Substitutions in a minibinder against a Fido domain-containing protein

The target was a Fido domain-containing protein from Lactobacillaceae.

Target sequence: MIYLTREEYISINQLVLRKANSSVIGVQYPQGLDIVVEQPGQVLFGRVLYPNIWIKAAFIIQKITKKHIFQDGNKRTALLAGLTFLKVDGYRLSFTSDEGESLILSVPDSPDNEEIMLTLAEWLKKHCVNFKD

Starting binder sequence: DDLTEEERERYVRKFLLLYAQMMVAYIDKDPKKMAAVMKEVEKMPPPIVKLFKSVFEDVVKVLEMAGVN

Computed backbone of the complex, before any changes:
């Protein structure tokens, strides 16, 4: 499993801001970014905390959005980071532009909890295809 | 063509650096920068080239979505 680095998350956000002509640059919540970097691969009590790629990707998307990791561009950054993580680990998310907009608008409006994260993970699983083929 | 997991990760790190350059070229509408990035991408193993092109498509799609920043 290839996990994105702190610098790679920041780079994705900088691209989103450049496209938007935003000067609102920076990491707003540095410890939250460390959590997004470290927890997808974390093992607690002999168990993988996020046991499959869909749950890992859902965690990344939810937490960048709900914890306001960056000063600006969190929604697109979250989606791009999630898509990139899936792709480098062998999966392509198949979605329409309307579905992408719905996903990143509904996650900010939803509670920051495990139930919503697991629902997002199921959606990602249903819409992903194997990319390495 | 068969990359070890370590080789694949090494090339993925390299492509993510080039990905930033590619996106700057795309946003700035700079075909000279885009050609330079693609020249560097072509030096990578075919699976990594395929990955780079697919990620580029995703990024363009997300950056061009309406009503979201």
């Amino acid at each position: 499993m290839i996990y994105l680095t702190r610098e790679e998350y920041i780079s994705i956000n900088q691209l989103v801001l450049r496209k938007a002509n935003s000067s609102v640059i920076g990491v707003q919540y540095p410890q939250g970014l460390d959590i997004v970097v470290e927890q997808p691969g974390q093992v607690l009590f002999g168990r993988v905390l996020y046991p499959n790629i869909w749950i890992k990707a859902a965690f990344i998307i939810q937490k960048i959005t709900k914890k306001h990791i960056f000063q600006d561009g969190n929604k697109r950054t979250a989606l791009l980071a999630g898509l990139t993580f899936l792709k480098v680990d062998g999966y392509r998310l198949s979605f329409t532009s309307d579905e992408g907009e719905s996903l990143i608008l509904s996650v900010p409006d939803s509670p920051d909890n495990e139930e919503i994260m697991l629902t997002l993970a199921e959606w990602l699983k249903k819409h992903c295809v194997n990319f390495k083929d | 063509d068969d990359l070890t997991e370590e080789e694949r990760e090494r090339y993925v790190r390299k492509f993510l650096l080039l990905y930033a350059q590619m996106m700057v070229a795309y946003i700035d509408k700079d075909p000279k920068k885009m050609a330079a990035v693609m020249k560097e991408v072509e030096k990578m193993p075919p699976p990594i080239v395929k990955l780079f092109k697919s990620v580029f498509e995703d990024v363009v799609k997300v950056l061009e979505m309406a009503g979201v920043n």

Binding was never measured; every structure and effect described here is a computed prediction.

1. Binder substitutions D to W at position 58 and M to H at position 65 were assessed together; the mutant was predicted to fall far below the baseline, the starting design. D58 had formed a salt bridge with target K87, and M65 had rested against target L79, G100 and E101. The mutant could not be placed reliably, leaving its contacts unknown.

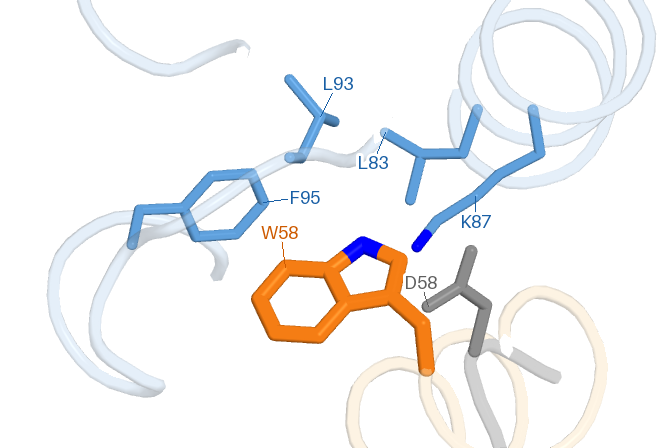
D to W at position 58, with the old side chain gray, the new one orange and target L83, K87, L93 and F95 blue. Here and below, any dashes link polar atoms that lie close in one sampled model; the discussion ignores those that don't recur across predictions.

2. Where K to D was made at position 61, predicted affinity slipped. This third-helix lysine had touched target F95 and T96 and hydrogen-bonded to the F95 backbone. Aspartate, shorter and unable to donate that bond, found no lasting partner.

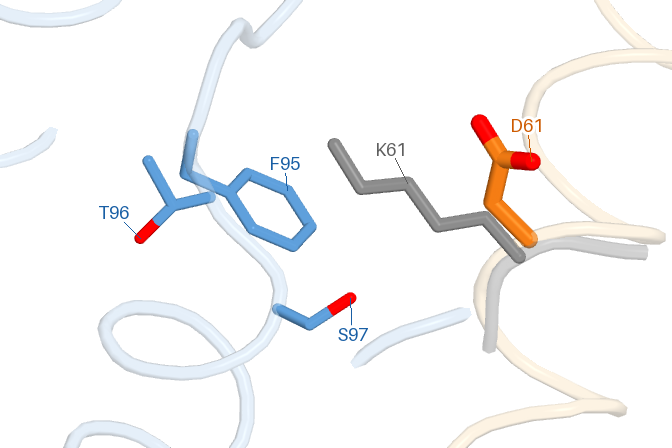
K to D at position 61, with target F95, T96 and S97.

3. E to Q at position 5 and R to K at position 8, in the first helix, were expected to lower affinity. Position 5 stayed peripheral, while lysine lost arginine's hydrogen bond to the backbone of target V88. That loss seemed the likelier cause, although neither substitution was tested alone.

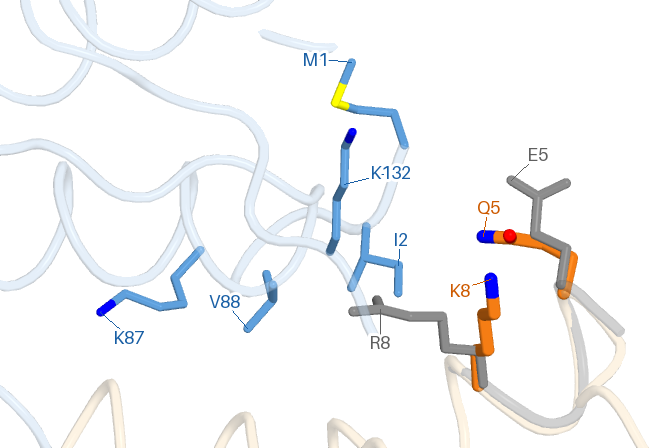
R to K at position 8 and E to Q at position 5, with target M1, I2 and V88.

4. V to E at position 59 with L to E at position 63: probable impairment. E59 still lay against target L80, and E63 exchanged packing against target V16 and K19 for a salt bridge to K19, which binder E64 lost. Charge may have suited this largely nonpolar patch poorly.

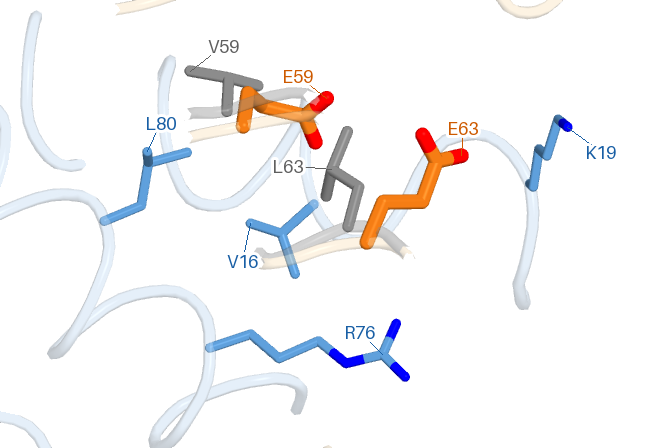
L to E at position 63 and V to E at position 59, with target V16, K19 and L80.

5. D to E at position 28 and L to D at position 63 were assessed; the modelled binder performed like the baseline, which was retained. The salt bridge to target R18 passed from position 28 to D63, and E28 touched target A20. New contacts, including a hydrogen bond from binder Y19 to target T84, may have offset the lost leucine packing.

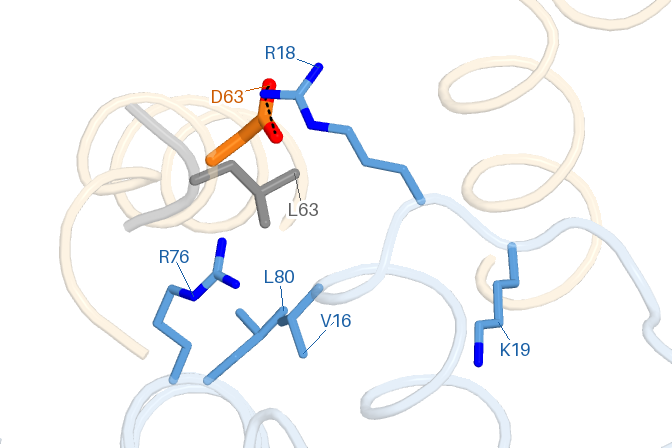
L to D at position 63, with target V16, R18 and K19.

6. With M to Q at position 65, computed affinity declined. This loop residue kept its backbone hydrogen bond to target R76 but stopped packing against target L79, G100 and E101, suggesting that the site preferred a nonpolar side chain.

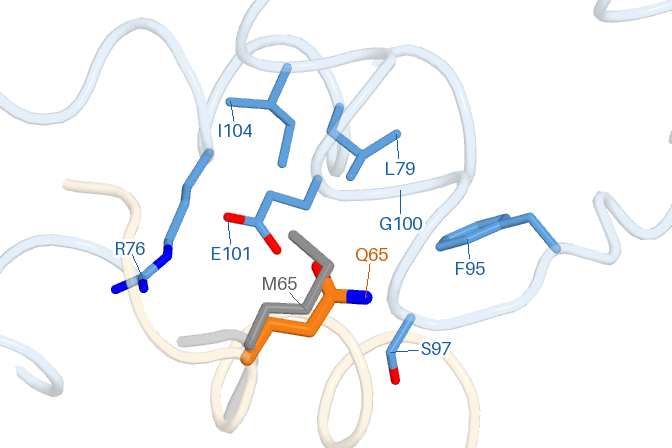
M to Q at position 65, with target R76, L79, G100 and E101.

7. N to L at position 69, the binder's last residue, was expected to weaken binding. Asparagine had only grazed target G73 through R76, and leucine made no persistent contact. The cost may have been indirect, since binder S54, V62 and L63 each lost some packing, though other contacts formed.

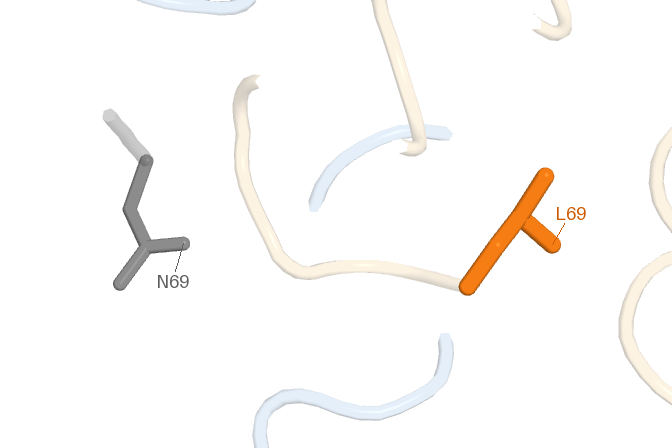
N to L at position 69, with the old binder overlaid on the new pose.

8. D to W at position 58 with V to M at position 68: a probable loss of affinity. Tryptophan lay against target L80, L83 and T84 but gave up the K87 salt bridge. V68 had touched target K75, R76, E101, I104 and L105, whereas methionine reached only R76. Either loss could have been responsible.

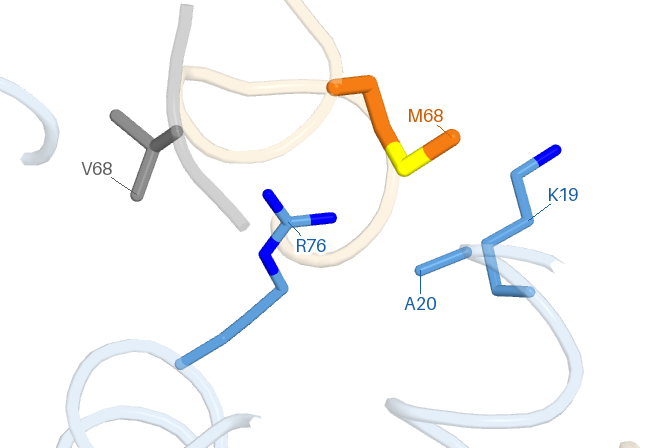
V to M at position 68, with target K19, A20 and R76 and the old binder overlaid on the new pose.

9. M to G at position 23 was assessed; the mutant was predicted to outperform the baseline and replaced it. Glycine surrendered most of the contact with target L15, but binder Y19, a helical turn away, gained packing against target I12 and a hydrogen bond to target T84. Removing bulk may have let the first helix settle better.

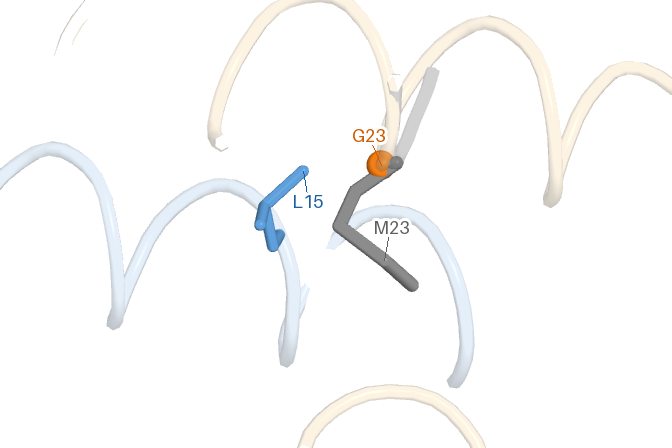
M to G at position 23, with target L15.

10. Where R to K at position 13 and L to R at position 16 were made, predicted affinity was preserved, and the baseline stood. K13 lost arginine's hydrogen bond to the target Y3 backbone and its salt bridge to target E8. R16 formed its own bridge to that glutamate, plausibly compensating.

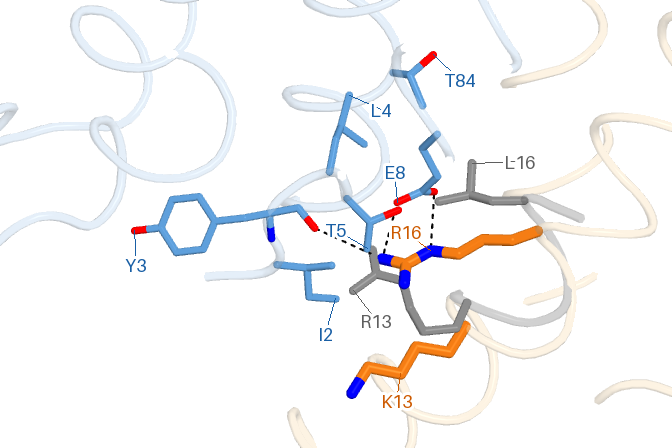
L to R at position 16 and R to K at position 13, with target Y3, T5 and E8.

11. L to I at position 51 was expected to leave affinity intact and was not carried forward. In the third helix, isoleucine kept contact with target K87 and F131 while losing V88, so either aliphatic shape appeared adequate.

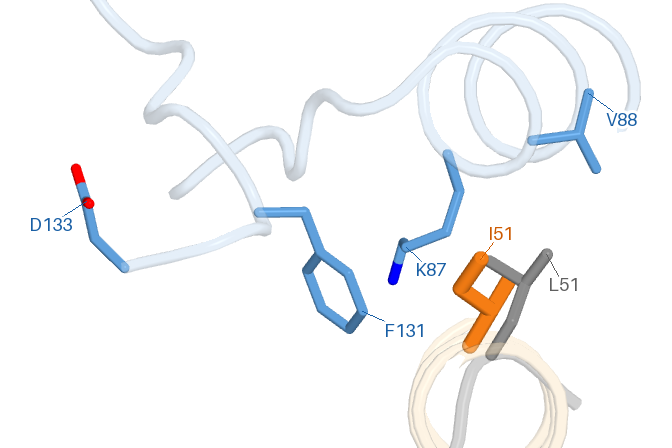
L to I at position 51, with target K87, V88 and F131.

12. A to F at position 20 with M to E at position 65: likely impairment. Phenylalanine added packing against target S11, Q14 and L15. Glutamate hydrogen-bonded to target S97 but abandoned methionine's contacts with target L79, G100, E101 and I104. This echoed the glutamine mutant, although the effect of F20 could not be separated.

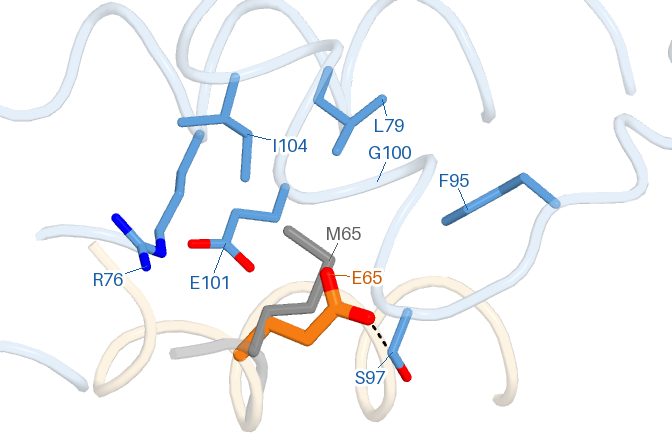
M to E at position 65, with target L79, S97, E101 and I104.

13. R to Y at position 13 was assessed; the modelled binder underperformed the baseline by a wide margin. Tyrosine replaced none of arginine's contacts with target Y3, T5 and E8. Unlike the tenth mutant, this one offered target E8 no alternative positive charge, which may explain the difference.

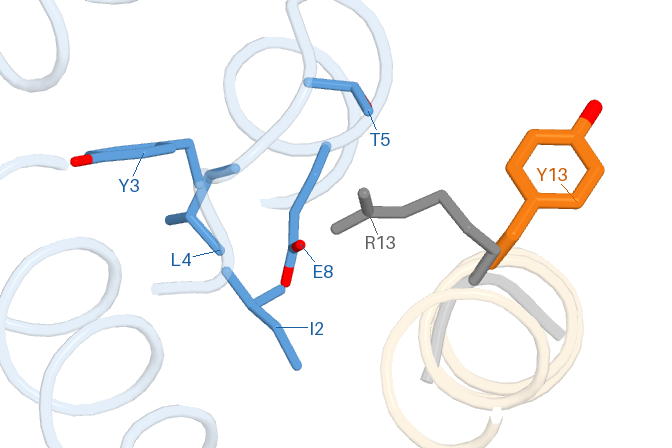
R to Y at position 13, with target Y3, T5 and E8.

14. Where D to S was made at position 1, predicted affinity climbed, and the mutant became the baseline. Neither residue at the binder's amino terminus engaged the target steadily, so the contacts did not explain the gain.

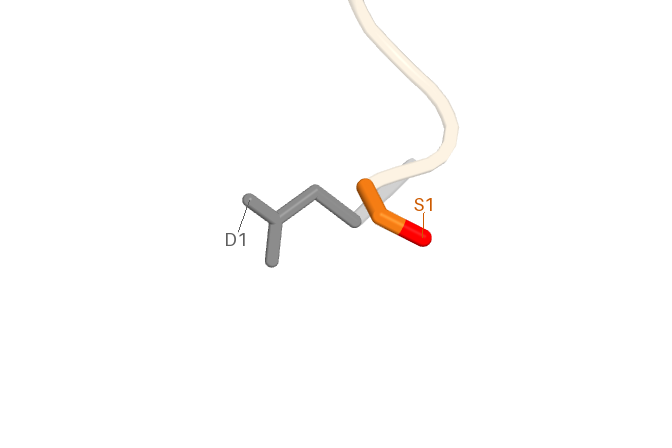
D to S at position 1, with no target residue near enough to show.

15. V to Y at position 12 was expected to reduce affinity. Both side chains met target I2 and V88, but the larger ring may have displaced its neighbors: binder R8 lost its hydrogen bond to target V88, and binder E9 its contact with target I2.

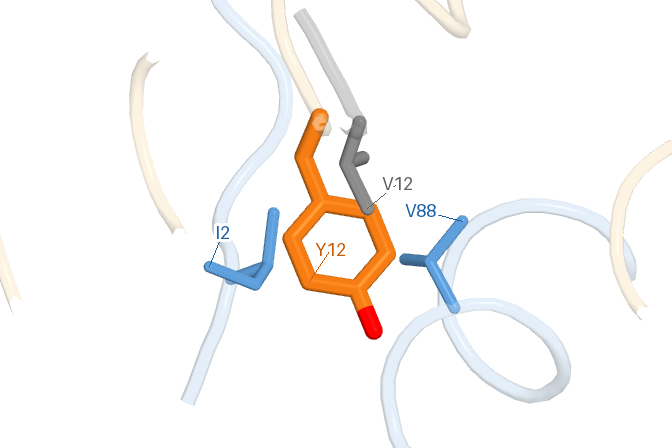
V to Y at position 12, with target I2 and V88.

16. N to G at position 69: probably a wash, and asparagine was kept. In this baseline N69 made backbone hydrogen bonds to target N74 and K75. Glycine lost them without evident cost, suggesting that they contributed little.

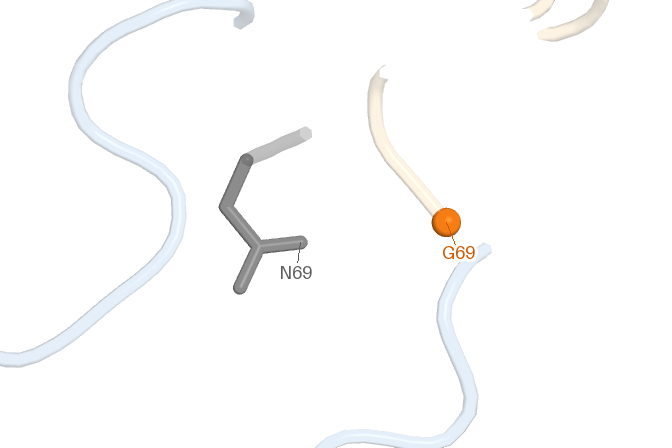
N to G at position 69, with the old binder overlaid on the new pose.

17. F to M at position 15 and Y to T at position 19 were assessed; the mutant was predicted to surpass the baseline and was adopted. M15 only brushed target V88, where phenylalanine had packed, and T19 gave up tyrosine's contacts with target I12, L15 and T84. These losses did not explain the gain, though reduced bulk may again have helped, and neither substitution could be credited alone.

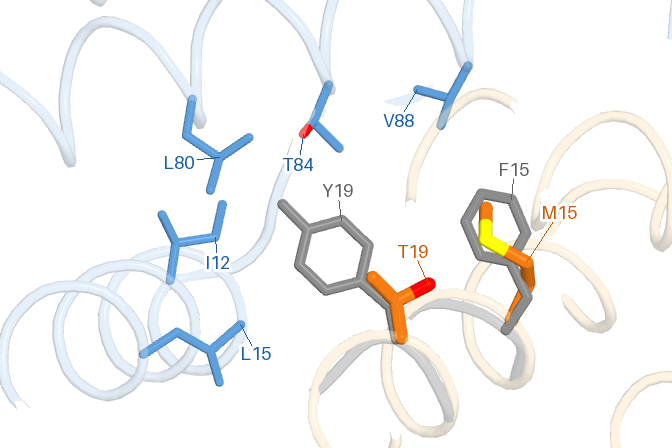
Y to T at position 19 and F to M at position 15, with target I12, L15, T84 and V88.

This last mutant, carrying S1, M15, T19 and G23, was the best overall. Its interface was modelled with confidence, and its predicted binding far exceeded that of the start.

Final binder sequence: SDLTEEERERYVRKMLLLTAQMGVAYIDKDPKKMAAVMKEVEKMPPPIVKLFKSVFEDVVKVLEMAGVN

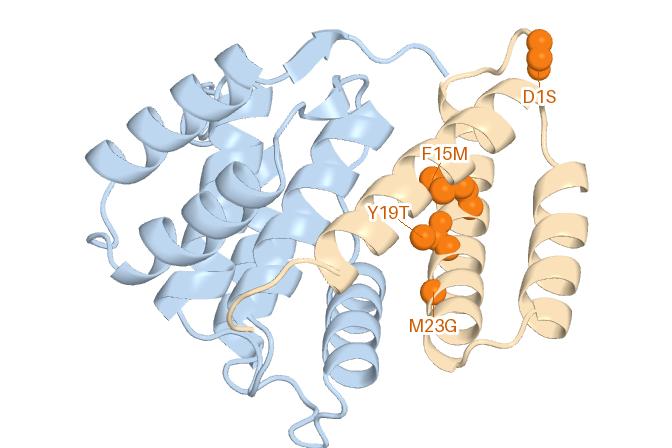
The final complex, with the target pale blue, the binder pale orange and side chains that differ from the start as orange spheres.

On the binder's first helix, the predictions favored arginine at position 8 for the target V88 backbone, compact valine at 12, and arginine within reach of target E8, at 13 or possibly 16. They also favored smaller residues at 23 and at 15 and 19 jointly, even at the expense of contacts. Serine was preferred to aspartate at position 1, for no evident structural reason.

On the third helix and following loop, they favored leucine or isoleucine at 51, lysine at 61 for the target F95 backbone, and methionine at 65 against target L79 and I104. Support for aspartate at 58, paired with target K87, and for valine at 59 and 68 came only from double substitutions, and V68 made no steady contact in the final complex. The predictions argued against tyrosine at 12 or 13, aspartate at 61, glutamates at both 59 and 63, polar replacements at 65 and leucine at 69.